# Tuning a minibinder against a DsrE family protein

The binder covers a mixed surface on its target, a DsrE family protein: helices bearing aromatic side chains, neighbouring strands and loops, and the C-terminal stretch.

Target sequence: MVFAVRHTDVMLKLLGTPHQSDLVTSALRLAQALLDEGAAVQVWACGDATALTCAAFGDSKPVNVAERTVDHPSTGTVIRELLTAYPDRLDWYVCRFCCAERGRSEQISEVVKRPPSQFWQHVRATDKVVAMGVC

Starting minibinder, 90 residues: GLSDEEEANILIYNLKKNLSDEDKKEFAYFLMMIAGSSIGSLSFAGVEVELPANLSDELLKKIVKELLEDSEEAEEFMKMLDEYLKKVNQ

The two are predicted to dock like this:
């Protein structure tokens, strides 16, 4: 089994808060800007930021008529769209410990769970680390 | 109240008393991962943990070093932690 981590120019380390949508918006705008510049980006989400990619916000579309009045996508949908648009330059990792601690073990299939013990391998694979968020 | 160093000493004592050797290593990685940010309280391996309010790089290094004792892993870990702390938010 190979545990190599793909090289990236920037890691965005996210520790979100449940009340600060501005942090999420800023992180996604920064990721988009980096990708637009041709950078390879990885995200490492921990703490409350693991909620962004919970499967509960994913593809559940059983009621289409009522859902047609909701115009804005979930954060998980936006993240999935970014991962789909940049499959060779965007990776999204979520801390397995934080997912378990916070009851968020079901994550969308496009992200990868990693234990804290693998964090250093990701740091070695990136040129820069930008920490965003508060506890 | 308690100083940040006093809070750290209480934390180190609690972690050393209650965590297995493997959980101590995993918690050290967790501390490295949260460096440059702050997290207040949490539960880790069934132990309630409260981090010092002002977790400086020096205090974080002290906590990790004491938690991992004088093993060969401790020396390598401290080199990784020092390298990471220099890298984050450059």
């Amino acid at each position: 089994m190979v545990f190599a981590v793909r090289h990236t120019d920037v890691m965005l380390k996210l520790l979100g808060t449940p009340h600060q949508s501005d942090l999420v918006t800023s992180a996604l705008r920064l990721a988009q800007a980096l990708l637009d510049e041709g950078a390879a980006v990885q995200v490492w989400a921990c703490g409350d930021a693991t909620a962004l990619t919970c499967a509960a916000f994913g593809d559940s579309k059983p009621v289409n008529v009522a859902e047609r009045t909701v115009d804005h996508p979930s954060t998980g949908t936006v993240i999935r769209e970014l991962l789909t648009a940049y499959p060779d330059r965007l990776d999204w990792y979520v801390c397995r410990f934080c997912c378990a601690e916070r009851g968020r073990s079901e994550q969308i299939s496009e992200v990868v769970k990693r234990p804290p013990s693998q964090f250093w391998q990701h740091v070695r694979a990136t040129d820069k680390v930008v920490a965003m968020g508060v506890c | 109240g308690l100083s940040d160093e006093e809070e750290a000493n209480i934390l180190i004592y609690n972690l050393k008393k209650n965590l297995s050797d493997e959980d101590k290593k995993e918690f050290a990685y967790f501390l490295m991962m949260i460096a440059g940010s702050s997290i207040g309280s949490l539960s880790f391996a069934g132990v309630e943990v409260e981090l010092p309010a002002n977790l400086s790089d020096e205090l974080l290094k002290k906590i990790v070093k004491e938690l991992l004792e004088d093993s060969e892993e401790a020396e390598e870990f401290m080199k990784m932690l020092d390298e990471y702390l220099k890298k984050v938010n450059q």

All structures and binding effects here come from computer modelling, not from measurement. Each mutant makes one substitution in the current lead, meaning the best binder design so far.

## 1. A35S

Binder A35, in a loop, hydrogen bonds to target K13 through its backbone. Serine is predicted to strengthen binding and joins the current lead. The backbone bond persists, while binder I34 loses contact with target L15, so the contacts do not explain the gain.

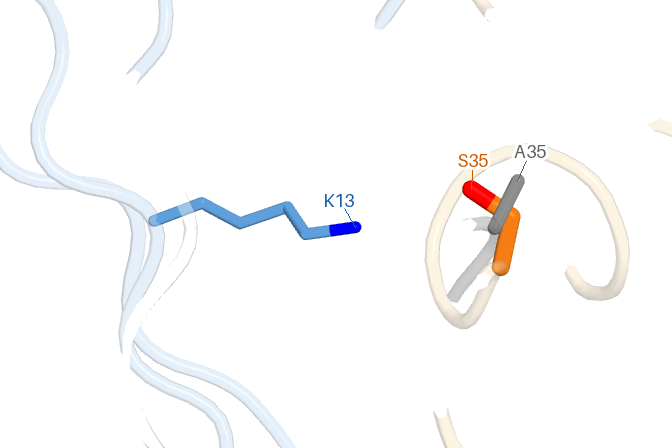
A35S beside target K13, with the old side chain gray, the new one orange and target residues blue. Each close-up shows one of several predicted models, with close polar atoms joined by dashes; only those that persist from model to model count as bonds in the text.

## 2. Y29F

Y29, in the binder's second helix, rests against target P116 and S117. Predicted affinity is about the same with phenylalanine, so the current lead keeps tyrosine. F29 touches the same two residues, suggesting that the hydroxyl contributes little.

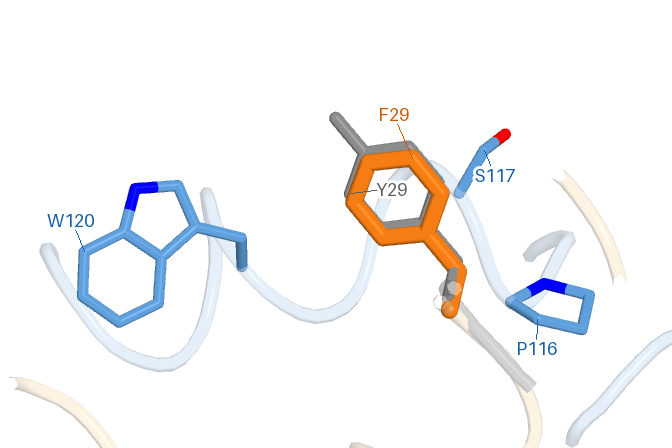
Y29F with target P116, S117 and W120.

## 3. I39F

Binder loop residue I39 touches the target's terminal C135. The phenylalanine mutant outperforms the current lead in silico and replaces it. Its ring lies against target G47, C98 and R102 instead, probably covering a patch that isoleucine cannot reach.

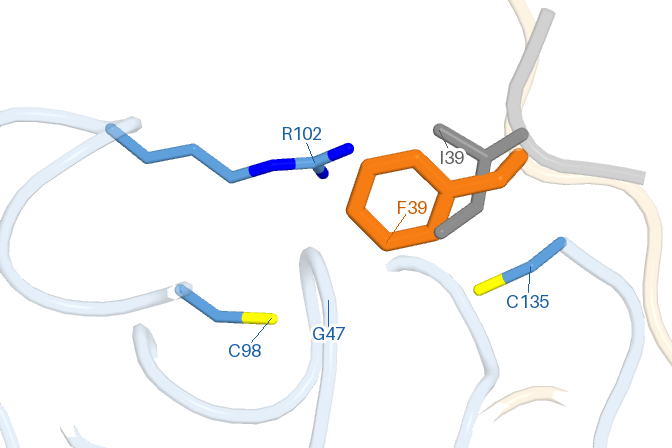
I39F with target G47, C98, R102 and C135.

## 4. Y29M

Methionine replaces binder Y29, the ring lying on target P116 and S117. This mutant scores below the current lead. M29 keeps target S117 and reaches W120 but loses P116. Aromatic rings stack well on proline, which may explain why phenylalanine can stand in here and methionine falls short.

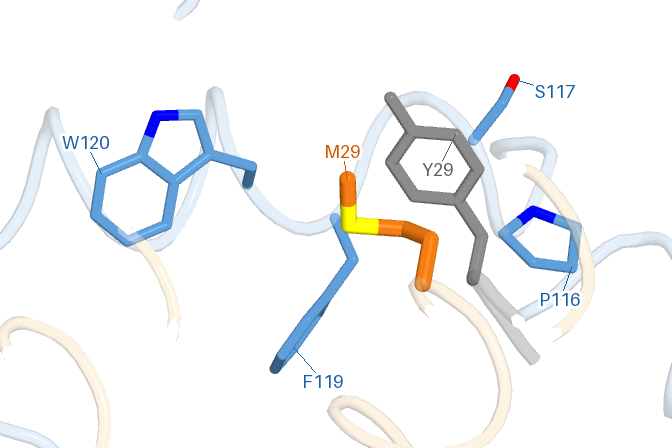
Y29M with target P116, S117, F119 and W120.

## 5. K87Y

K87, in the binder's fourth helix, hydrogen bonds to the backbone of target V123 and T126 and leans on both, plus V129. Tyrosine is predicted to weaken binding. It still touches target V123 and V129, but bonds to the backbone of D127 and K128, and binder V88 loses its contact with V129. Lysine's flexible, charged tip probably suits the original backbone site better.

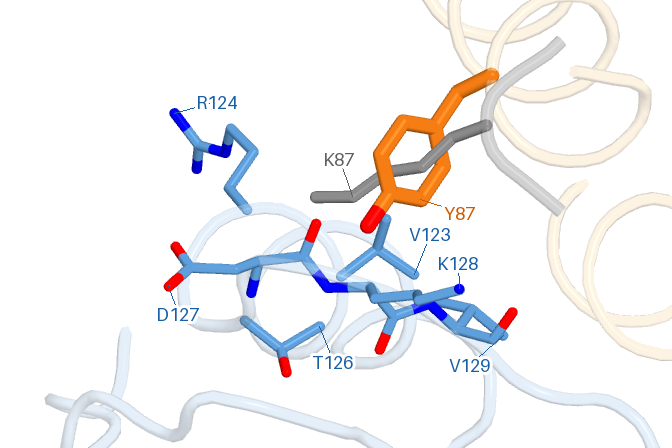
K87Y with target V123, T126, D127, K128 and V129.

## 6. M33W

Binder M33, in the second helix, nestles among target W44, C46, C95, P116 and F119, its backbone bonded to K13. The tryptophan mutant is expected to be a much weaker binder. It retains all these contacts except P116. The likely trouble is a large, rigid ring in a pocket with limited room.

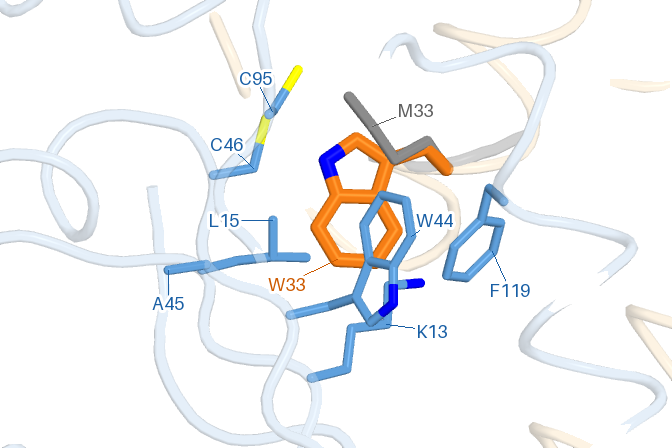
M33W with target K13, W44, C46, C95 and F119.

## 7. Y84R

Y84, in the binder's fourth helix, hydrogen bonds to target K13 and sits against F119, W120 and V123. Predicted affinity is far lower with arginine. The modelling cannot place it reliably, so its contacts are unknown. Losing the ring and bringing positive charge near target K13 are both plausible costs.

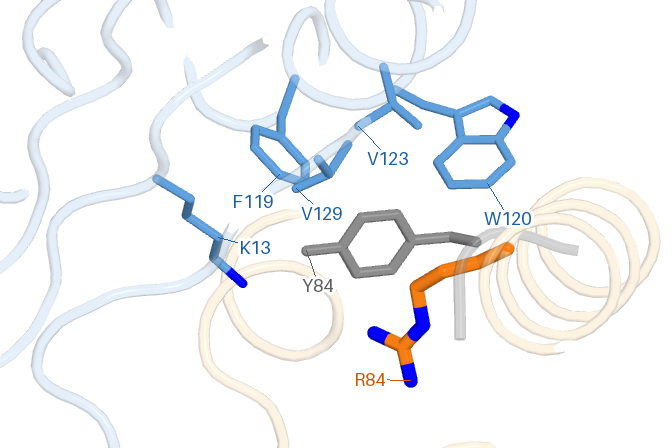
Y84R with target K13, F119, W120 and V123.

## 8. L51I

Binder L51 lies in a loop and makes no consistent contact with the target. The isoleucine mutant scores about level with the current lead and is not kept. I51 also stays off the interface. Binder N89 picks up hydrogen bonds to target V129 and A131, with no evident net benefit.

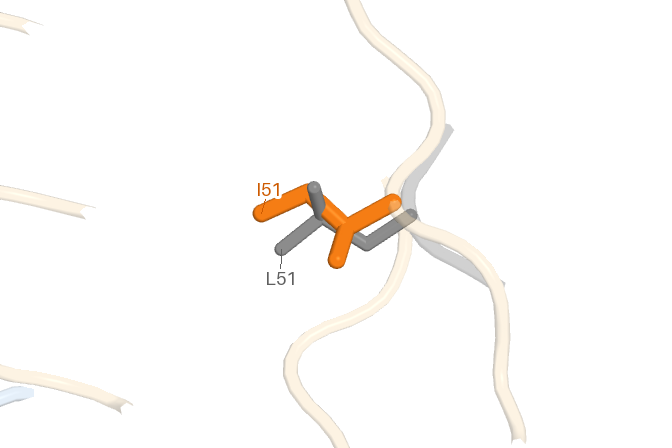
L51I, with no target residue near enough to draw.

## 9. Y84F

This substitution removes the hydroxyl from binder Y84, which bonds to target K13 and contacts F119, W120 and V123. The mutant underperforms in silico. F84 touches all four residues but forms no hydrogen bond, suggesting that the polar link matters alongside the packing.

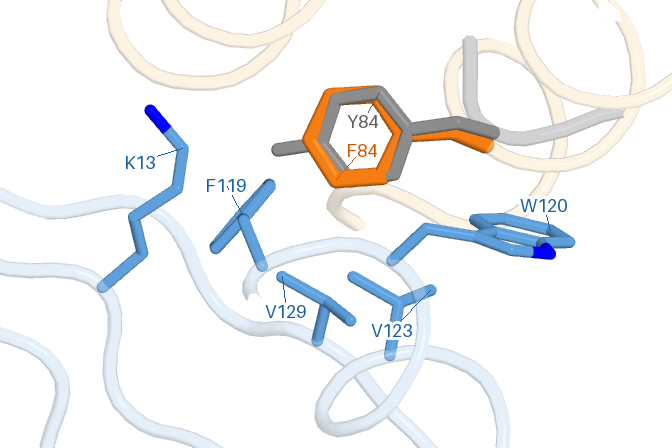
Y84F with target K13, F119, W120 and V123.

## 10. S35W

Binder S35 holds target K13 through a backbone hydrogen bond. Tryptophan is predicted to weaken binding sharply. The bond disappears and W35 only grazes K13. Among other shifts, binder F39, L42 and Y84 lose target C98, F97 and W120, respectively. A bulky residue in this loop seems to disturb how the whole binder sits.

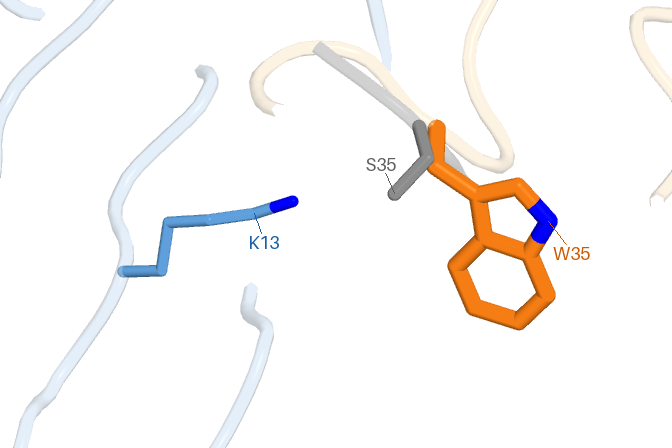
S35W beside target K13.

## 11. M33V

Valine replaces binder M33 in the pocket formed by target W44, C46, C95, P116 and F119. The mutant scores above the current lead and takes its place. V33 gives up only C95 and keeps the backbone bond to target K13. Binder L42 now reaches target E101, and binder N89 regains its starting bonds to target V129 and A131. A compact hydrophobic side chain may let the surrounding interface settle more snugly.

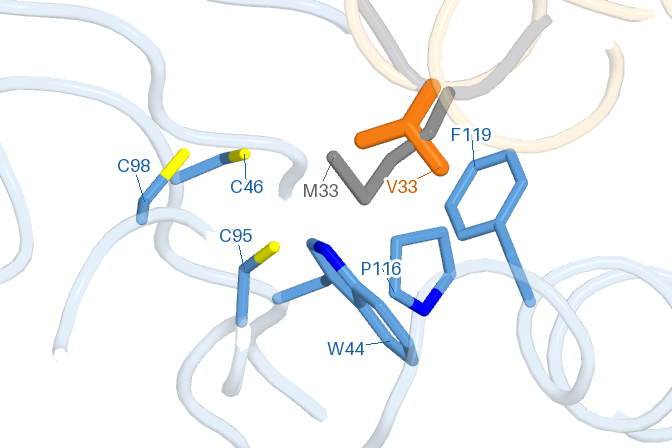
M33V with target W44, C46, C95, P116 and F119.

## 12. Y84F with V33 present

In the updated lead, binder Y84 still bonds to target K13 and meets F119, W120 and V123. Phenylalanine again gives lower predicted affinity. The packing survives and the hydrogen bond goes, so two backgrounds now point to a useful hydroxyl.

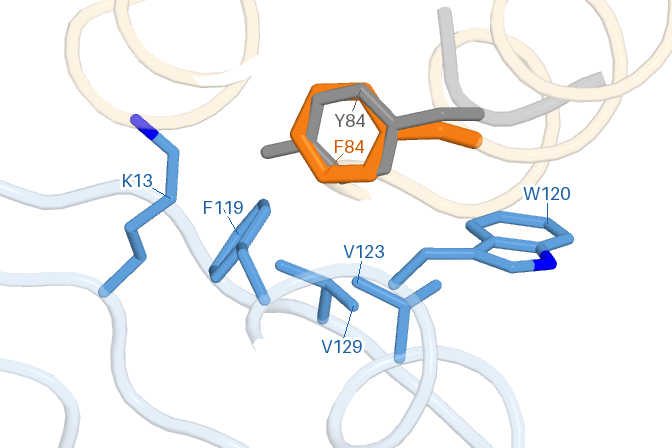
Y84F with target K13, F119, W120, V123 and V129.

## 13. V88R

V88, in the binder's tail, lies against target V129. The arginine mutant is expected to be a weaker binder. R88 contacts target A131 instead and brings its charge close to K13, where repulsion is the likely penalty.

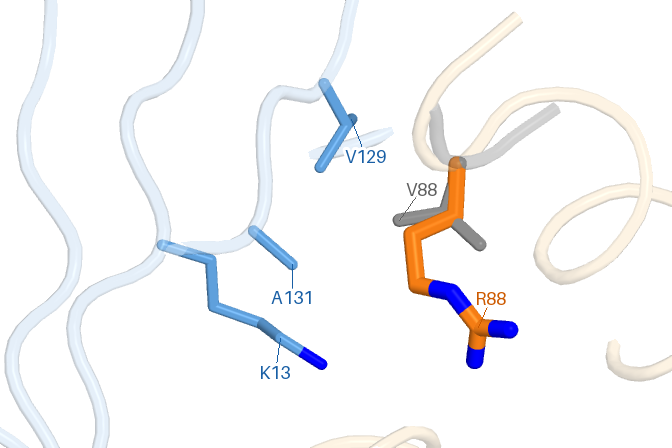
V88R with target K13, V129 and A131.

## 14. S37V

Binder loop residue S37 only brushes target L15, V134 and C135. With valine, the design scores below the current lead. V37 makes fuller contact with all three, while binder L42 loses target E101. The contacts give no clear explanation, but added packing evidently does not guarantee a gain.

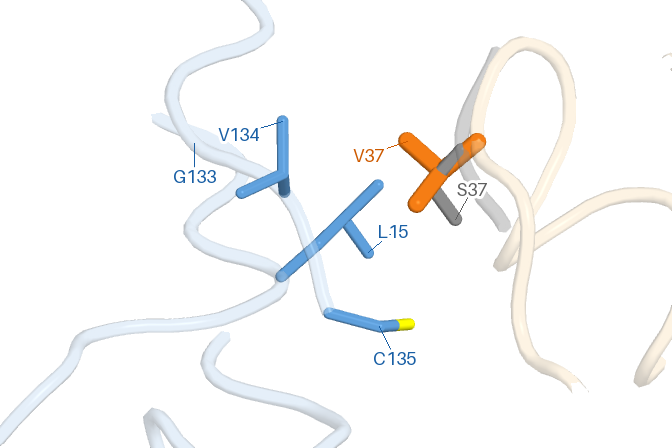
S37V with target L15, V134 and C135.

## 15. M80E

M80, in the binder's fourth helix, rests on target W120. Glutamate is predicted to weaken binding. E80 keeps that contact and adds a hydrogen bond to W120. Other contacts shift both ways, with binder Y84 losing W120 and binder E26 gaining target P116 and S117. The new bonds may not repay the cost of partly burying a charge against an aromatic ring.

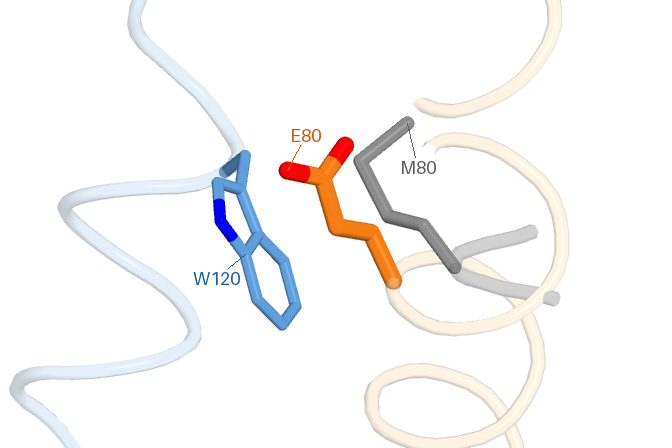
M80E beside target W120.

## 16. N89I

Binder tail residue N89 pairs its backbone with that of target V129 and also bonds to the backbone of A131. The isoleucine mutant underperforms by a wide margin in silico. I89 makes backbone bonds to both and touches target K128, but binder V33, F39 and L42 lose target W44, C98 and E101, respectively. Without asparagine's polar side chain, the tail may pair in a way that loosens packing elsewhere.

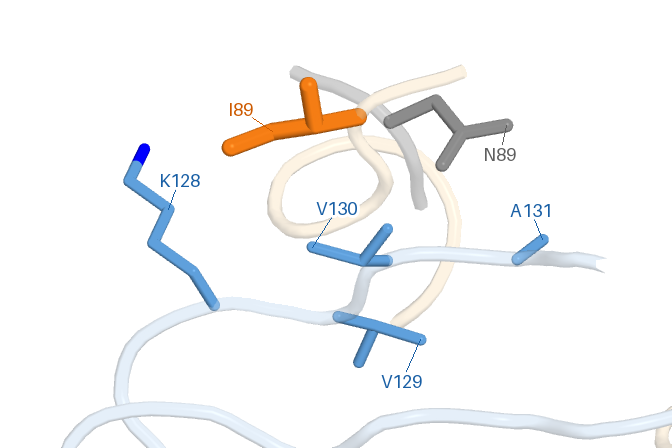
N89I with target K128, V129 and A131.

## The final design and what the target wants

The best design carries A35S, I39F and M33V. It is expected to be a much stronger binder than the starting design, and its interface is modelled with confidence.

Final sequence: GLSDEEEANILIYNLKKNLSDEDKKEFAYFLMVISGSSFGSLSFAGVEVELPANLSDELLKKIVKELLEDSEEAEEFMKMLDEYLKKVNQ

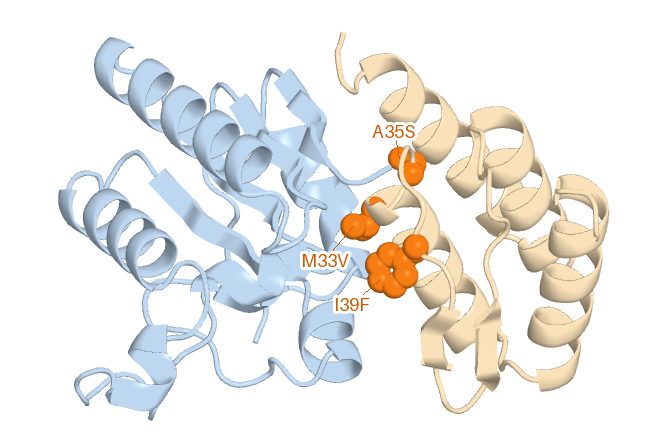
The final complex, with the target pale blue, the binder pale orange and the substituted side chains as orange spheres.

The predictions favor a hydrophobic centre with carefully sized side chains. That means a compact valine at binder position 33 for the target pocket around W44, C46 and F119, phenylalanine at 39 for target G47, C98 and R102, and an aromatic ring at 29 for target P116. Methionine is preferred to glutamate at binder position 80, against target W120. Binder F30, L42 and F44 cover target F97, though no mutant tests them.

Around this centre, the predictions favor specific polar links. Binder Y84 and the backbones of V33 and S35 hold target K13, while binder K87 and N89 bond to the target backbone between V123 and A131. They also prefer serine to valine at binder position 37. They argue against tryptophan's bulk at binder positions 33 and 35, against arginine at 84 or 88 near target K13, and against giving up the binder's Y84 hydroxyl, K87 amine or N89 amide.